The binder, an antibody Fv, covers a surface of helices, strands and loops on a bacterial DUF4258 domain-containing protein, where aromatic side chains lie among charged ones.

Target sequence: MNCATIRFSRHAFERMFERGLSPALIEQSIATAEPIKAYPDDRPYPSVLLLAFHRQTPVHLVVARDPVTENCVVVTVYIPDAKRWHEDFKTRRDQ

Starting binder: VH: QVQLKESGPDLVQPSQTLSLTCTVSGFSLTEYEVHWVRQPPGKGLEWVGTLGYSGKANYNSALKSRLSISRDTSKNQVFLKLSSLETEDTAMYYCTREGLSLDKPYLEDYWGQGTSVTVSS VL: DIQMTQTTSSLSASLGDRVTFSCRASQDVMDQLNWYQQKPDGTVKLLIFYTDYLNSGVPSRFSGSGSGTDYSLTIANLEQEDFATYFCQQTFNAPFTFGSGTKLEIK

Co-folded model of the target and the binder:
């Protein structure tokens, strides 16, 4: 995913601080991360769920992207829960 | 200790190209964004552009056609070039560091002292 | 581009007063709103980020509030050093525009 700029929501900033994930690392991850779900109706911009790995640990990133300017906002960052995600971390488990 | 210092010519002529340098210390240009902000005399602050962590620049849309921001990470320098100068480009020019830090739970930024640029014939 | 409006160009107040500065965005900036102080000598300092997060080293008499398009900075118990010009800036979407500023003057 290509971003002209990257900003971080308050929620994303708090998660990044808790997990020691630097802005530089997140930017690098966004460029190479695998898109696994699109949310085209998200406001203010369409968003995408991305899968990346930090030292073999799976990380999910929700990134909103303005389709005109390509400016991006990281909405949230989290570690996918194995109870809710299959071992590929791309497929949700049925409940 | 984090510091930023702007340098460059204080008087330039219309139609020329302004070249400013921001010399930084106390941090890596690959870990923090650097911004250029200007303030015309007696007026408010104007964001000029941002150099991101990867070295990719983003520019104020009104200036984009005349503006280039780049860096030399080995020399700890960020550069601003503004071509086709007009008298309206007269301003105090600041470089600033803004970005998330893992050392503290807060966003910190630092401002250079600014360098005064006058565009006059 | 997102326009940031500070309709009040100046405020007058006395030491010990409480003052509030207003800032309006032309569209929702999703709480990505900063406040800066500029002293008469030209020195600029970040006070508040993400609407209400107090930056390191900023006195607790400063606070921020707001959401959507409407944001405020409040200074309680004004001190001599607080007489300066205050700018808001949205950091949601480039260009990261500033308001025109509100000057706080001693009465």
């Amino acid at each position: 995913m290509n971003c002209a700029t990257i900003r971080f929501s308050r929620h994303a900033f708090e998660r990044m601080f808790e997990r020691g994930l630097s802005p530089a690392l997140i930017e690098q991850s966004i460029a190479t991360a695998e898109p696994i779900k699109a949310y085209p109706d998200d406001r203010p911009y369409p968003s995408v769920l991305l899968l990346a790995f930090h030292r073999q640990t799976p990380v999910h990133l929700v990134v909103a992207r303005d389709p005109v300017t390509e400016n991006c906002v990281v909405v949230t960052v989290y570690i996918p829960d194995a109870k809710r995600w299959h071992e590929d971390f791309k497929t949700r488990r049925d409940q | 200790q984090v510091q930023l210092k702007e340098s460059g010519p204080d008087l330039v002529q219309p139609s020329q190209t302004l070249s400013l340098t921001c010399t930084v210390s106390g941090f890596s240009l690959t870990e923090y964004e650097v911004h250029w902000v200007r303030q015309p005399p007696g007026k408010g602050l104007e964001w000029v552009g941002t150099l991101g962590y990867s070295g990719k620049a983003n520019y104020n849309s009104a200036l984009k056609s005349r503006l280039s921001i780049s860096r030399d990470t080995s020399k700890n320098q960020v550069f601003l070039k503004l071509s086709s100068l007009e008298t309206e480009d007269t301003a105090m020019y600041y470089c600033t560091r803004e970005g998330l830090s893992l050392d503290k739970p807060y966003l910190e930024d630092y401002w250079g002292q600014g360098t005064s640029v006058t565009v006059s014939s | 581009d997102i326009q940031m409006t500070q309709t009040t160009s100046s405020l007058s107040a006395s030491l010990g007063d409480r003052v509030t500065f207003s800032c309006r965005a032309s569209q929702d900036v999703m709480d990505q709103l900063n406040w800066y102080q500029q002293k008469p000598d030209g020195t600029v300092k970040l006070l508040i980020f993400y609407t209400d997060y107090l930056n390191s080293g900023v006195p607790s008499r400063f606070s921020g509030s707001g959401s959507g398009t409407d944001y405020s900075l409040t200074i309680a118990n004004l001190e001599q050093e607080d007489f300066a010009t205050y700018f808001c800036q949205q950091t949601f979407n480039a260009p990261f525009t500033f308001g025109s500023g509100t000057k706080l003057e001693i009465k």

Numbering is sequential along each chain. H: and L: mark the binder's heavy and light chains, and unprefixed residues belong to the target. Every structure and outcome here is computed, and none is measured. Each variant is built on and compared with the current lead, initially the starting binder.

## Variant 1

Problem: H:Tyr53 in CDR-H2 packs against Pro23, Ala24 and Glu27. What follows from editing H:tyrosine 53 to phenylalanine?

Solution: Predicted binding is about the same, and the lead stands. The ring keeps all three contacts, so the hydroxyl appears dispensable.

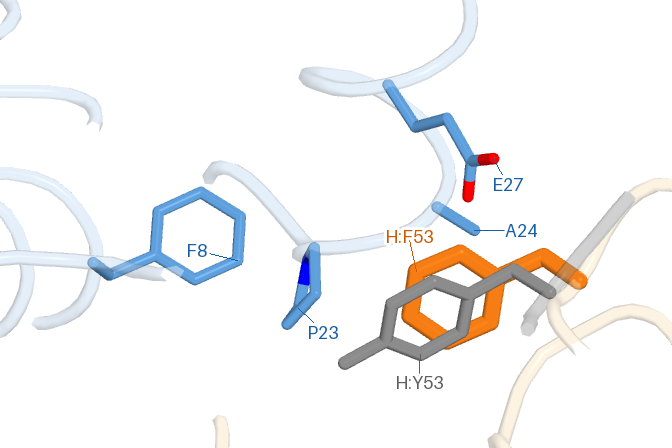
H:tyrosine 53 to phenylalanine near Pro23, Ala24 and Glu27, with the old side chain gray, the new one orange and the target blue. Here and below, any dashes link polar atoms that lie close in one sampled model; a bond that most other predictions lack is treated as absent in the text.

## Variant 2

Problem: H:Tyr53 lies on that same helix, and H:Lys56 hydrogen-bonds to the Cys3 backbone. How do H:tyrosine 53 to methionine and H:lysine 56 to isoleucine fare?

Solution: Expected affinity hardly moves, so neither edit is kept. Methionine touches only Glu27, and isoleucine rests on Ala4. New contacts elsewhere, including an H:Asn58 hydrogen bond to Asn71, may offset the losses.

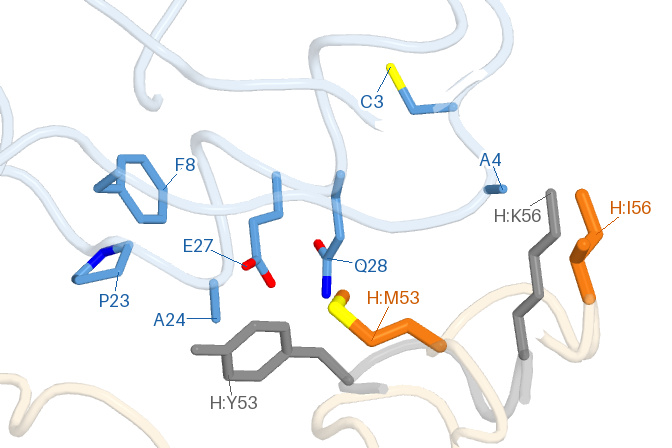
H:tyrosine 53 to methionine and H:lysine 56 to isoleucine near Cys3, Ala4 and Glu27.

## Variant 3

Problem: In CDR-H3, H:Leu100 contacts Phe8, Phe13 and Pro23, while H:Asp109 has no steady contact. What do H:leucine 100 to phenylalanine and H:aspartate 109 to asparagine do?

Solution: This variant is expected to be a stronger binder and becomes the current lead. The pose shifts, and phenylalanine adds Ala24 to leucine's partners. A larger ring plausibly suits this hydrophobic patch, but H:Asn109, though still out of contact, may contribute.

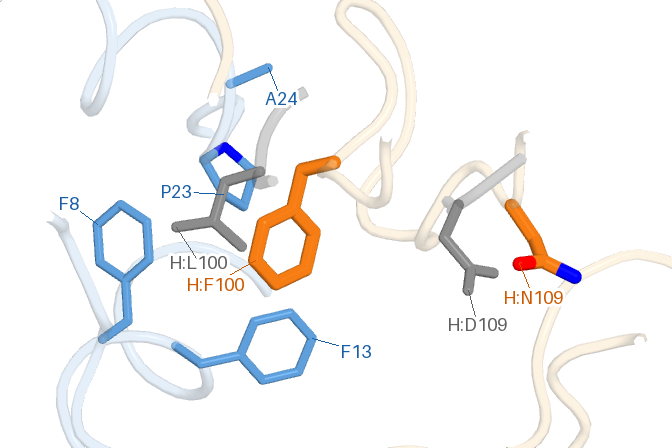
H:leucine 100 to phenylalanine and H:aspartate 109 to asparagine, with Phe8, Phe13, Pro23 and Ala24.

## Variant 4

Problem: In CDR-H1, H:Glu33 forms a salt bridge with Arg7, touches Thr5, bonds to the Ile6 backbone and sits near the like-charged Glu27. H:His35 grazes Arg7. What comes of H:glutamate 33 to histidine with H:histidine 35 to aspartate?

Solution: The calculation strongly disfavors the pair, which is dropped. No reliable pose emerges. Possibly an acid at H:35 cannot replace the original salt bridge.

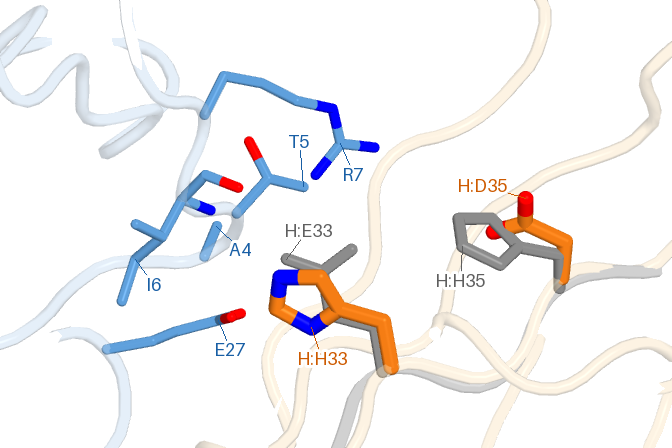
H:glutamate 33 to histidine and H:histidine 35 to aspartate, overlaid on the earlier pose near Arg7 and Glu27.

## Variant 5

Problem: L:Tyr50 in CDR-L2 lies against Phe8, Ser9, Arg10 and Phe13, hydrogen-bonding to the Phe8 backbone and, through its own backbone, to Arg10. L:Ala94 in CDR-L3 brushes Asn71. How do L:tyrosine 50 to tryptophan and L:alanine 94 to valine compare?

Solution: Predicted binding is much weaker, so the lead stays. In a shifted pose, valine reaches Thr5. Tryptophan still bonds to Phe8 but loses the packing there and the Arg10 bond, perhaps through its bulk.

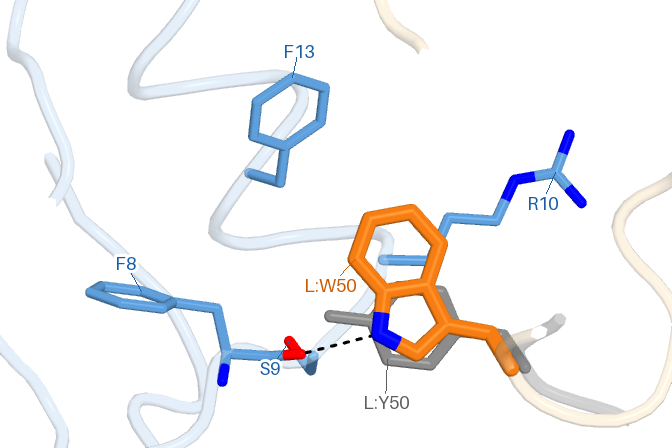
L:tyrosine 50 to tryptophan beside Phe8, Ser9, Arg10 and Phe13.

## Variant 6

Problem: H:Tyr32 in CDR-H1 has no steady contact, while L:Tyr50 spans Phe8 to Arg10 and Phe13. What about H:tyrosine 32 to serine with L:tyrosine 50 to leucine?

Solution: The pair is expected to reduce affinity and is set aside. The pose moves, and serine makes no lasting contact. Leucine retains Arg10 and Phe13 but loses Phe8 and Ser9, probably lacking tyrosine's reach and hydroxyl.

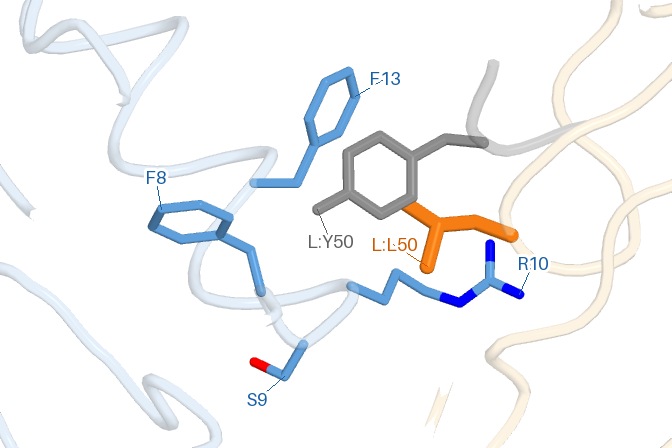
L:tyrosine 50 to leucine beside Phe8, Ser9, Arg10 and Phe13.

## Variant 7

Problem: The framework residue L:Phe49 and its neighbor L:Tyr50 both press on Phe13. What results from L:phenylalanine 49 to valine with L:tyrosine 50 to valine?

Solution: A far weaker binder is expected, and it is discarded. Its placement is uncertain, but two short side chains probably cannot cover Phe13 as the rings do.

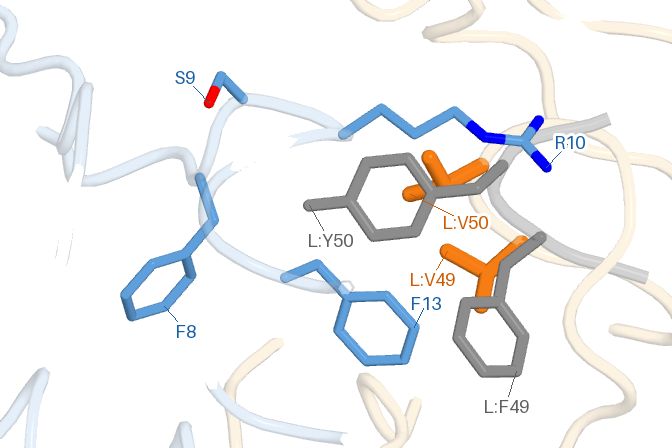
L:phenylalanine 49 to valine and L:tyrosine 50 to valine, overlaid on the earlier pose near Phe8 and Phe13.

## Variant 8

Problem: In CDR-H2, H:Ser54 skims Cys3, and H:Lys56 now rests on Ala4, Thr69 and Glu70. How do H:serine 54 to lysine and H:lysine 56 to histidine fare?

Solution: They are heavily disfavored by the calculation and go no further. Without a trustworthy pose, contacts cannot show why.

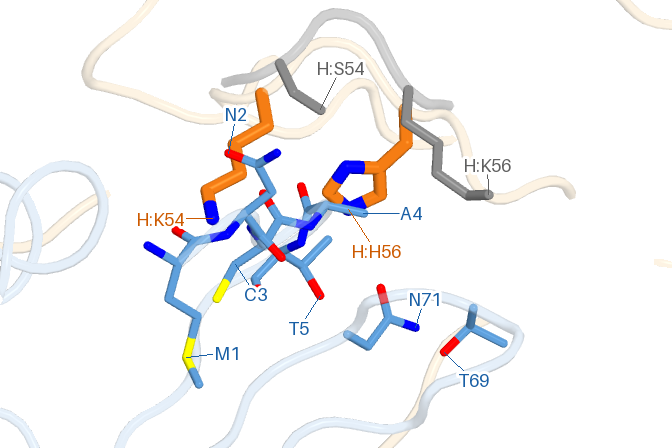
H:serine 54 to lysine and H:lysine 56 to histidine, overlaid on the earlier pose near Cys3, Ala4 and Thr69.

## Variant 9

Problem: H:Tyr53 now contacts Ile6 and Glu27, and H:Lys56 contacts Ala4, Thr69 and Glu70. What do H:tyrosine 53 to arginine and H:lysine 56 to tryptophan do?

Solution: Predicted binding is weaker, leaving the lead in place. Arginine gains a salt bridge and a hydrogen bond with Glu27 but leaves Ile6, and tryptophan retains only Ala4. The lost packing may outweigh the charge pair.

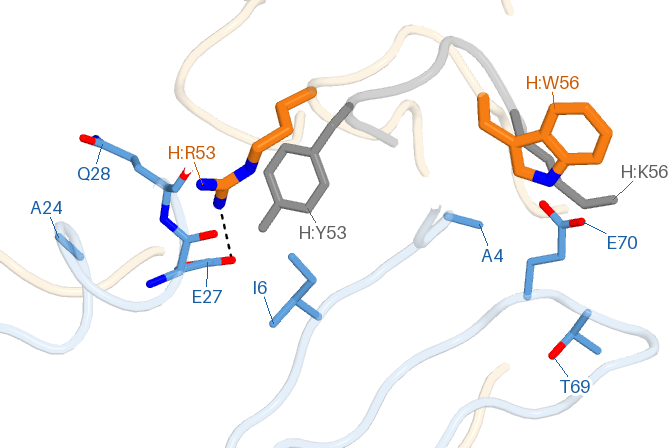
H:tyrosine 53 to arginine and H:lysine 56 to tryptophan near Ala4, Ile6, Glu27 and Glu70.

## Variant 10

Problem: H:Tyr53 touches Ile6 and Glu27. L:Tyr53 in CDR-L2 lies on Arg10 and Phe13 and hydrogen-bonds to Glu14. What follows from H:tyrosine 53 to phenylalanine with L:tyrosine 53 to lysine?

Solution: The edits are expected to reduce affinity sharply and are dropped. The pose shifts, with phenylalanine on Glu27 and Gln28. Lysine forms a salt bridge with Glu14 but loses Phe13 and puts positive charge beside Arg10. It is the likelier cause, since the heavy-chain edit alone is neutral in variant 1.

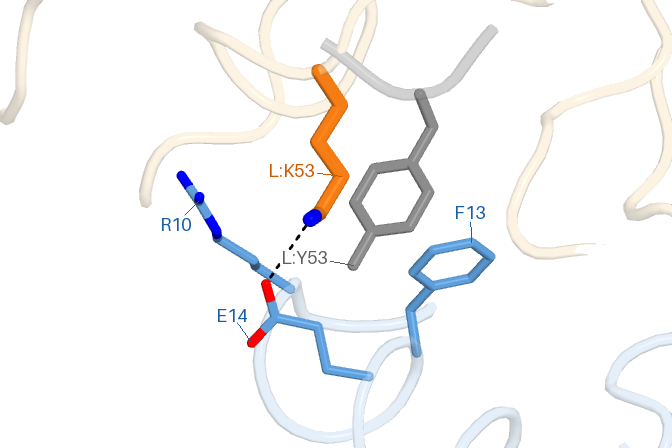
L:tyrosine 53 to lysine beside Arg10, Phe13 and Glu14.

## Variant 11

Problem: H:Lys56 lies along Ala4, Thr69 and Glu70. What does H:lysine 56 to asparagine do?

Solution: The calculation disfavors it, so lysine stays. Asparagine keeps Ala4 and hydrogen-bonds to Glu70, but loses Thr69, while H:Tyr53 leaves Glu27. Lysine's length or charge may help in this pose, though variant 2 tolerates its replacement in another setting.

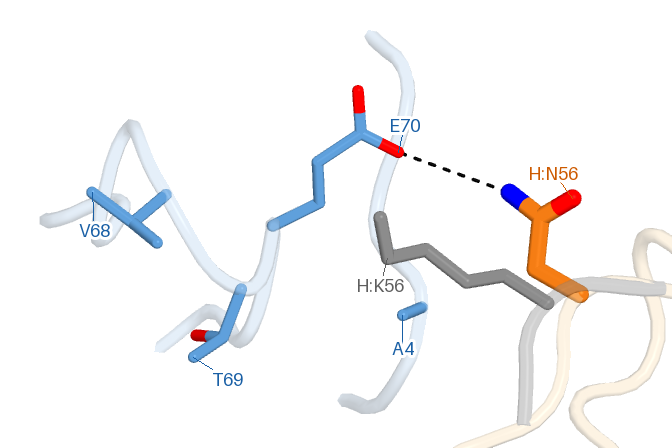
H:lysine 56 to asparagine near Ala4, Thr69 and Glu70.

## Variant 12

Problem: L:Tyr53 covers Arg10 and Phe13 and bonds to Glu14. What comes of L:tyrosine 53 to phenylalanine?

Solution: This is expected to be a much weaker binder and is not kept. No dependable pose is found. Only the hydroxyl is removed, suggesting that its bond to Glu14 matters. With variant 10, this points to a need for both ring and hydroxyl.

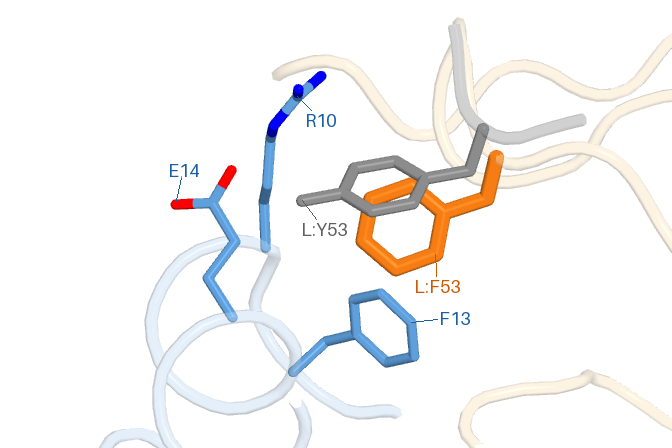
L:tyrosine 53 to phenylalanine, overlaid on the earlier pose near Arg10, Phe13 and Glu14.

## Variant 13

Problem: H:Ser101 in CDR-H3 grazes Ser22 and Ala24. How does H:serine 101 to asparagine fare?

Solution: Predicted binding is essentially unchanged, and the lead holds. Asparagine has no steady partner. A shifted pose gains an H:Glu98 salt bridge to Arg7 but loses hydrogen bonds to Asn71 and Ser22, possibly an even trade.

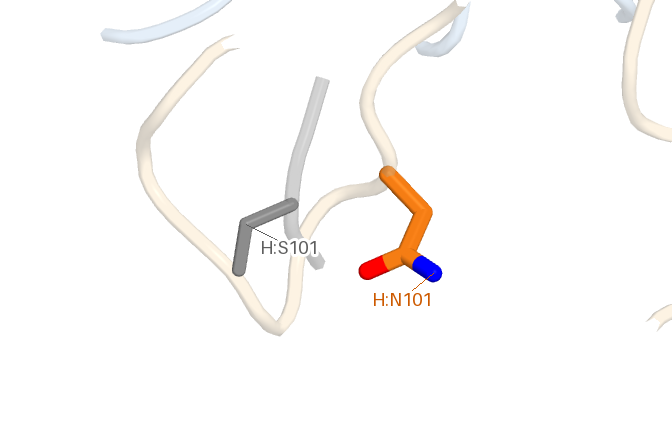
H:serine 101 to asparagine, with no target residue close enough to draw.

## Variant 14

Problem: H:Gly52 in CDR-H2 just reaches Ala4. What is the effect of H:glycine 52 to arginine?

Solution: Affinity is expected to fall, so glycine remains. Arginine bonds to the Cys3 and Ala4 backbones and forms a salt bridge with Glu27. However, the pose moves, H:Tyr53 leaves Glu27, and the Asn71 and Ser22 bonds break. Accommodating arginine may cost more than it brings.

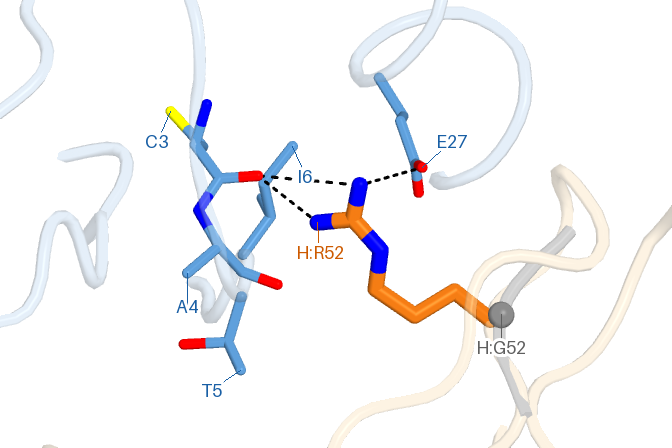
H:glycine 52 to arginine near Cys3, Ala4 and Glu27.

## Variant 15

Problem: L:Tyr50 bonds to Phe8 and Arg10 and packs on both, plus Ser9 and Phe13. What does L:tyrosine 50 to tryptophan do alone?

Solution: It is strongly disfavored by the calculation and is dropped. Again the pose shifts, and the Phe8 packing and Arg10 bond disappear. This edit alone could account for variant 5, apparently because the larger ring fits poorly.

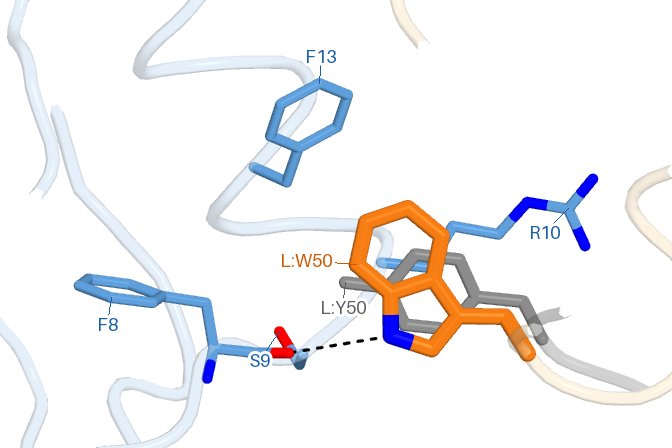
L:tyrosine 50 to tryptophan with Phe8, Ser9, Arg10 and Phe13.

## Variant 16

Problem: H:Tyr32 has no steady target contact. What does H:tyrosine 32 to serine do alone?

Solution: It is expected to enhance affinity, giving a new current lead. Serine has no steady contact either, but the pose shifts and H:Glu98 pairs with Arg7. Variant 13 makes the same exchanges without benefit, so contacts do not explain the gain. The loss in variant 6 now points to L:Leu50.

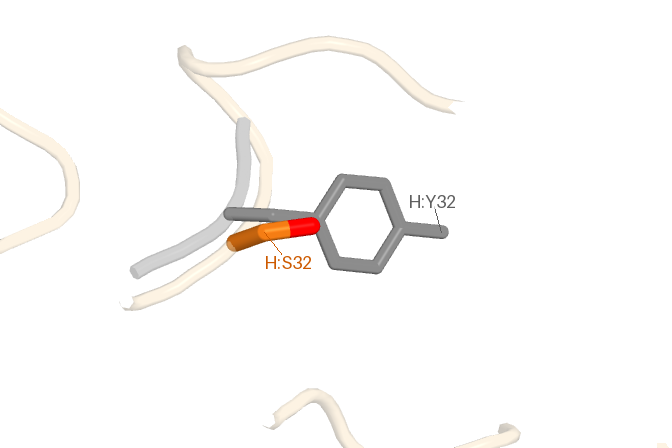
H:tyrosine 32 to serine, with no target residue close enough to draw.

## Variant 17

Problem: H:Asn58 in CDR-H2 rests on Thr5, and H:Pro105 in CDR-H3 on Phe17. What follows from H:asparagine 58 to alanine with H:proline 105 to alanine?

Solution: Predicted binding is stronger, and both edits enter the current lead. H:Ala58 only brushes Ala4 and Thr5, while H:Ala105 keeps Phe17. These contacts offer no clear reason, and neither edit can be credited alone.

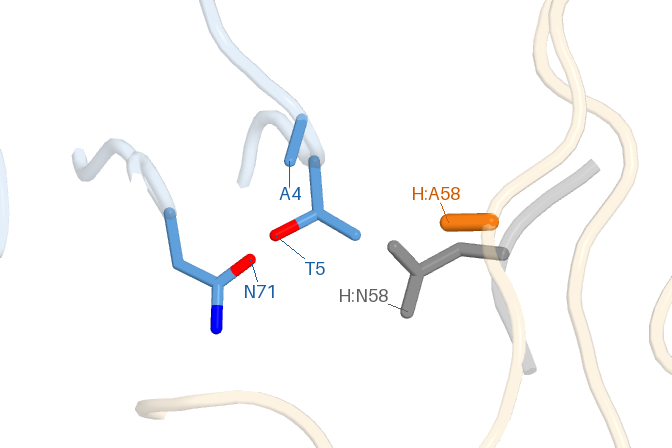
H:asparagine 58 to alanine near Ala4, Thr5 and Asn71.

## Variant 18

Problem: L:Gln32 in CDR-L1 and L:Tyr50 both hydrogen-bond to the Phe8 backbone, and the tyrosine also covers Ser9, Arg10 and Phe13. How do L:glutamine 32 to serine and L:tyrosine 50 to aspartate fare?

Solution: A far weaker binder is expected, so the lead stays. Serine only grazes Arg7, and aspartate Arg10. The pose shifts, breaking both Arg7 salt bridges. The short side chains probably cannot hold the Phe8 backbone.

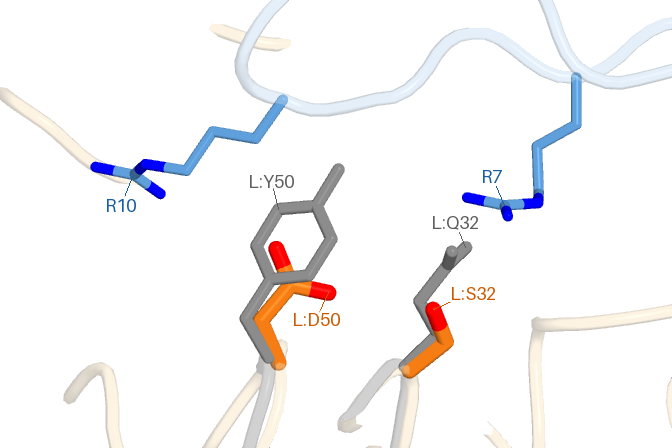
L:glutamine 32 to serine and L:tyrosine 50 to aspartate, with Arg7 and Arg10.

## What the target wants

Variant 17 is the best design, with a confidently modelled interface and much stronger predicted binding than the start. Its edits give H:Ser32, H:Ala58, H:Phe100, H:Ala105 and H:Asn109.

Final binder: VH: QVQLKESGPDLVQPSQTLSLTCTVSGFSLTESEVHWVRQPPGKGLEWVGTLGYSGKAAYNSALKSRLSISRDTSKNQVFLKLSSLETEDTAMYYCTREGFSLDKAYLENYWGQGTSVTVSS VL: DIQMTQTTSSLSASLGDRVTFSCRASQDVMDQLNWYQQKPDGTVKLLIFYTDYLNSGVPSRFSGSGSGTDYSLTIANLEQEDFATYFCQQTFNAPFTFGSGTKLEIK

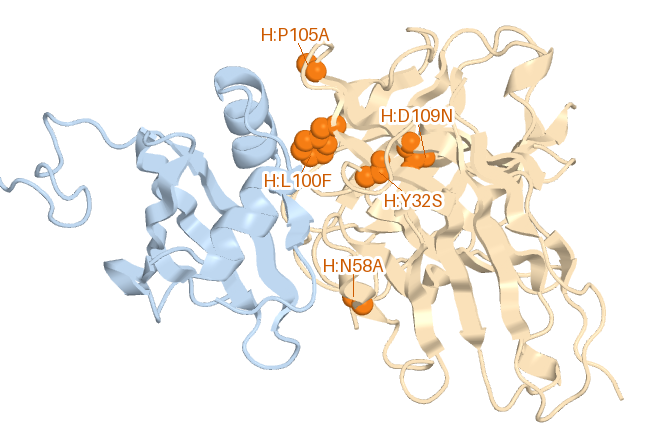
The final complex, with the target pale blue, the binder pale orange and the edited side chains as orange spheres.

The predictions favor tyrosine at L:50, against Phe8, Arg10 and Phe13, and at L:53, where it also bonds to Glu14. Every variant replacing either is disfavored. L:Phe49 and H:Phe100 add aromatic cover over Phe13, with H:Phe100 also reaching Phe8, Met16 and Pro23.

Around this core, the model places acids against the arginines, with H:Glu33 and H:Glu98 on Arg7 and L:Asp52 on Arg10. L:Gln32 bonds to the Phe8 backbone. The untested L:Phe92 and L:Asn93 supply packing and hydrogen bonds around Tyr45.

The predictions also favor serine at H:32 and the alanine pair at H:58 and H:105, and they tolerate some change at H:53 and H:101. They argue against resizing L:Tyr50, removing the L:Tyr53 hydroxyl, or adding a salt bridge at the expense of existing packing.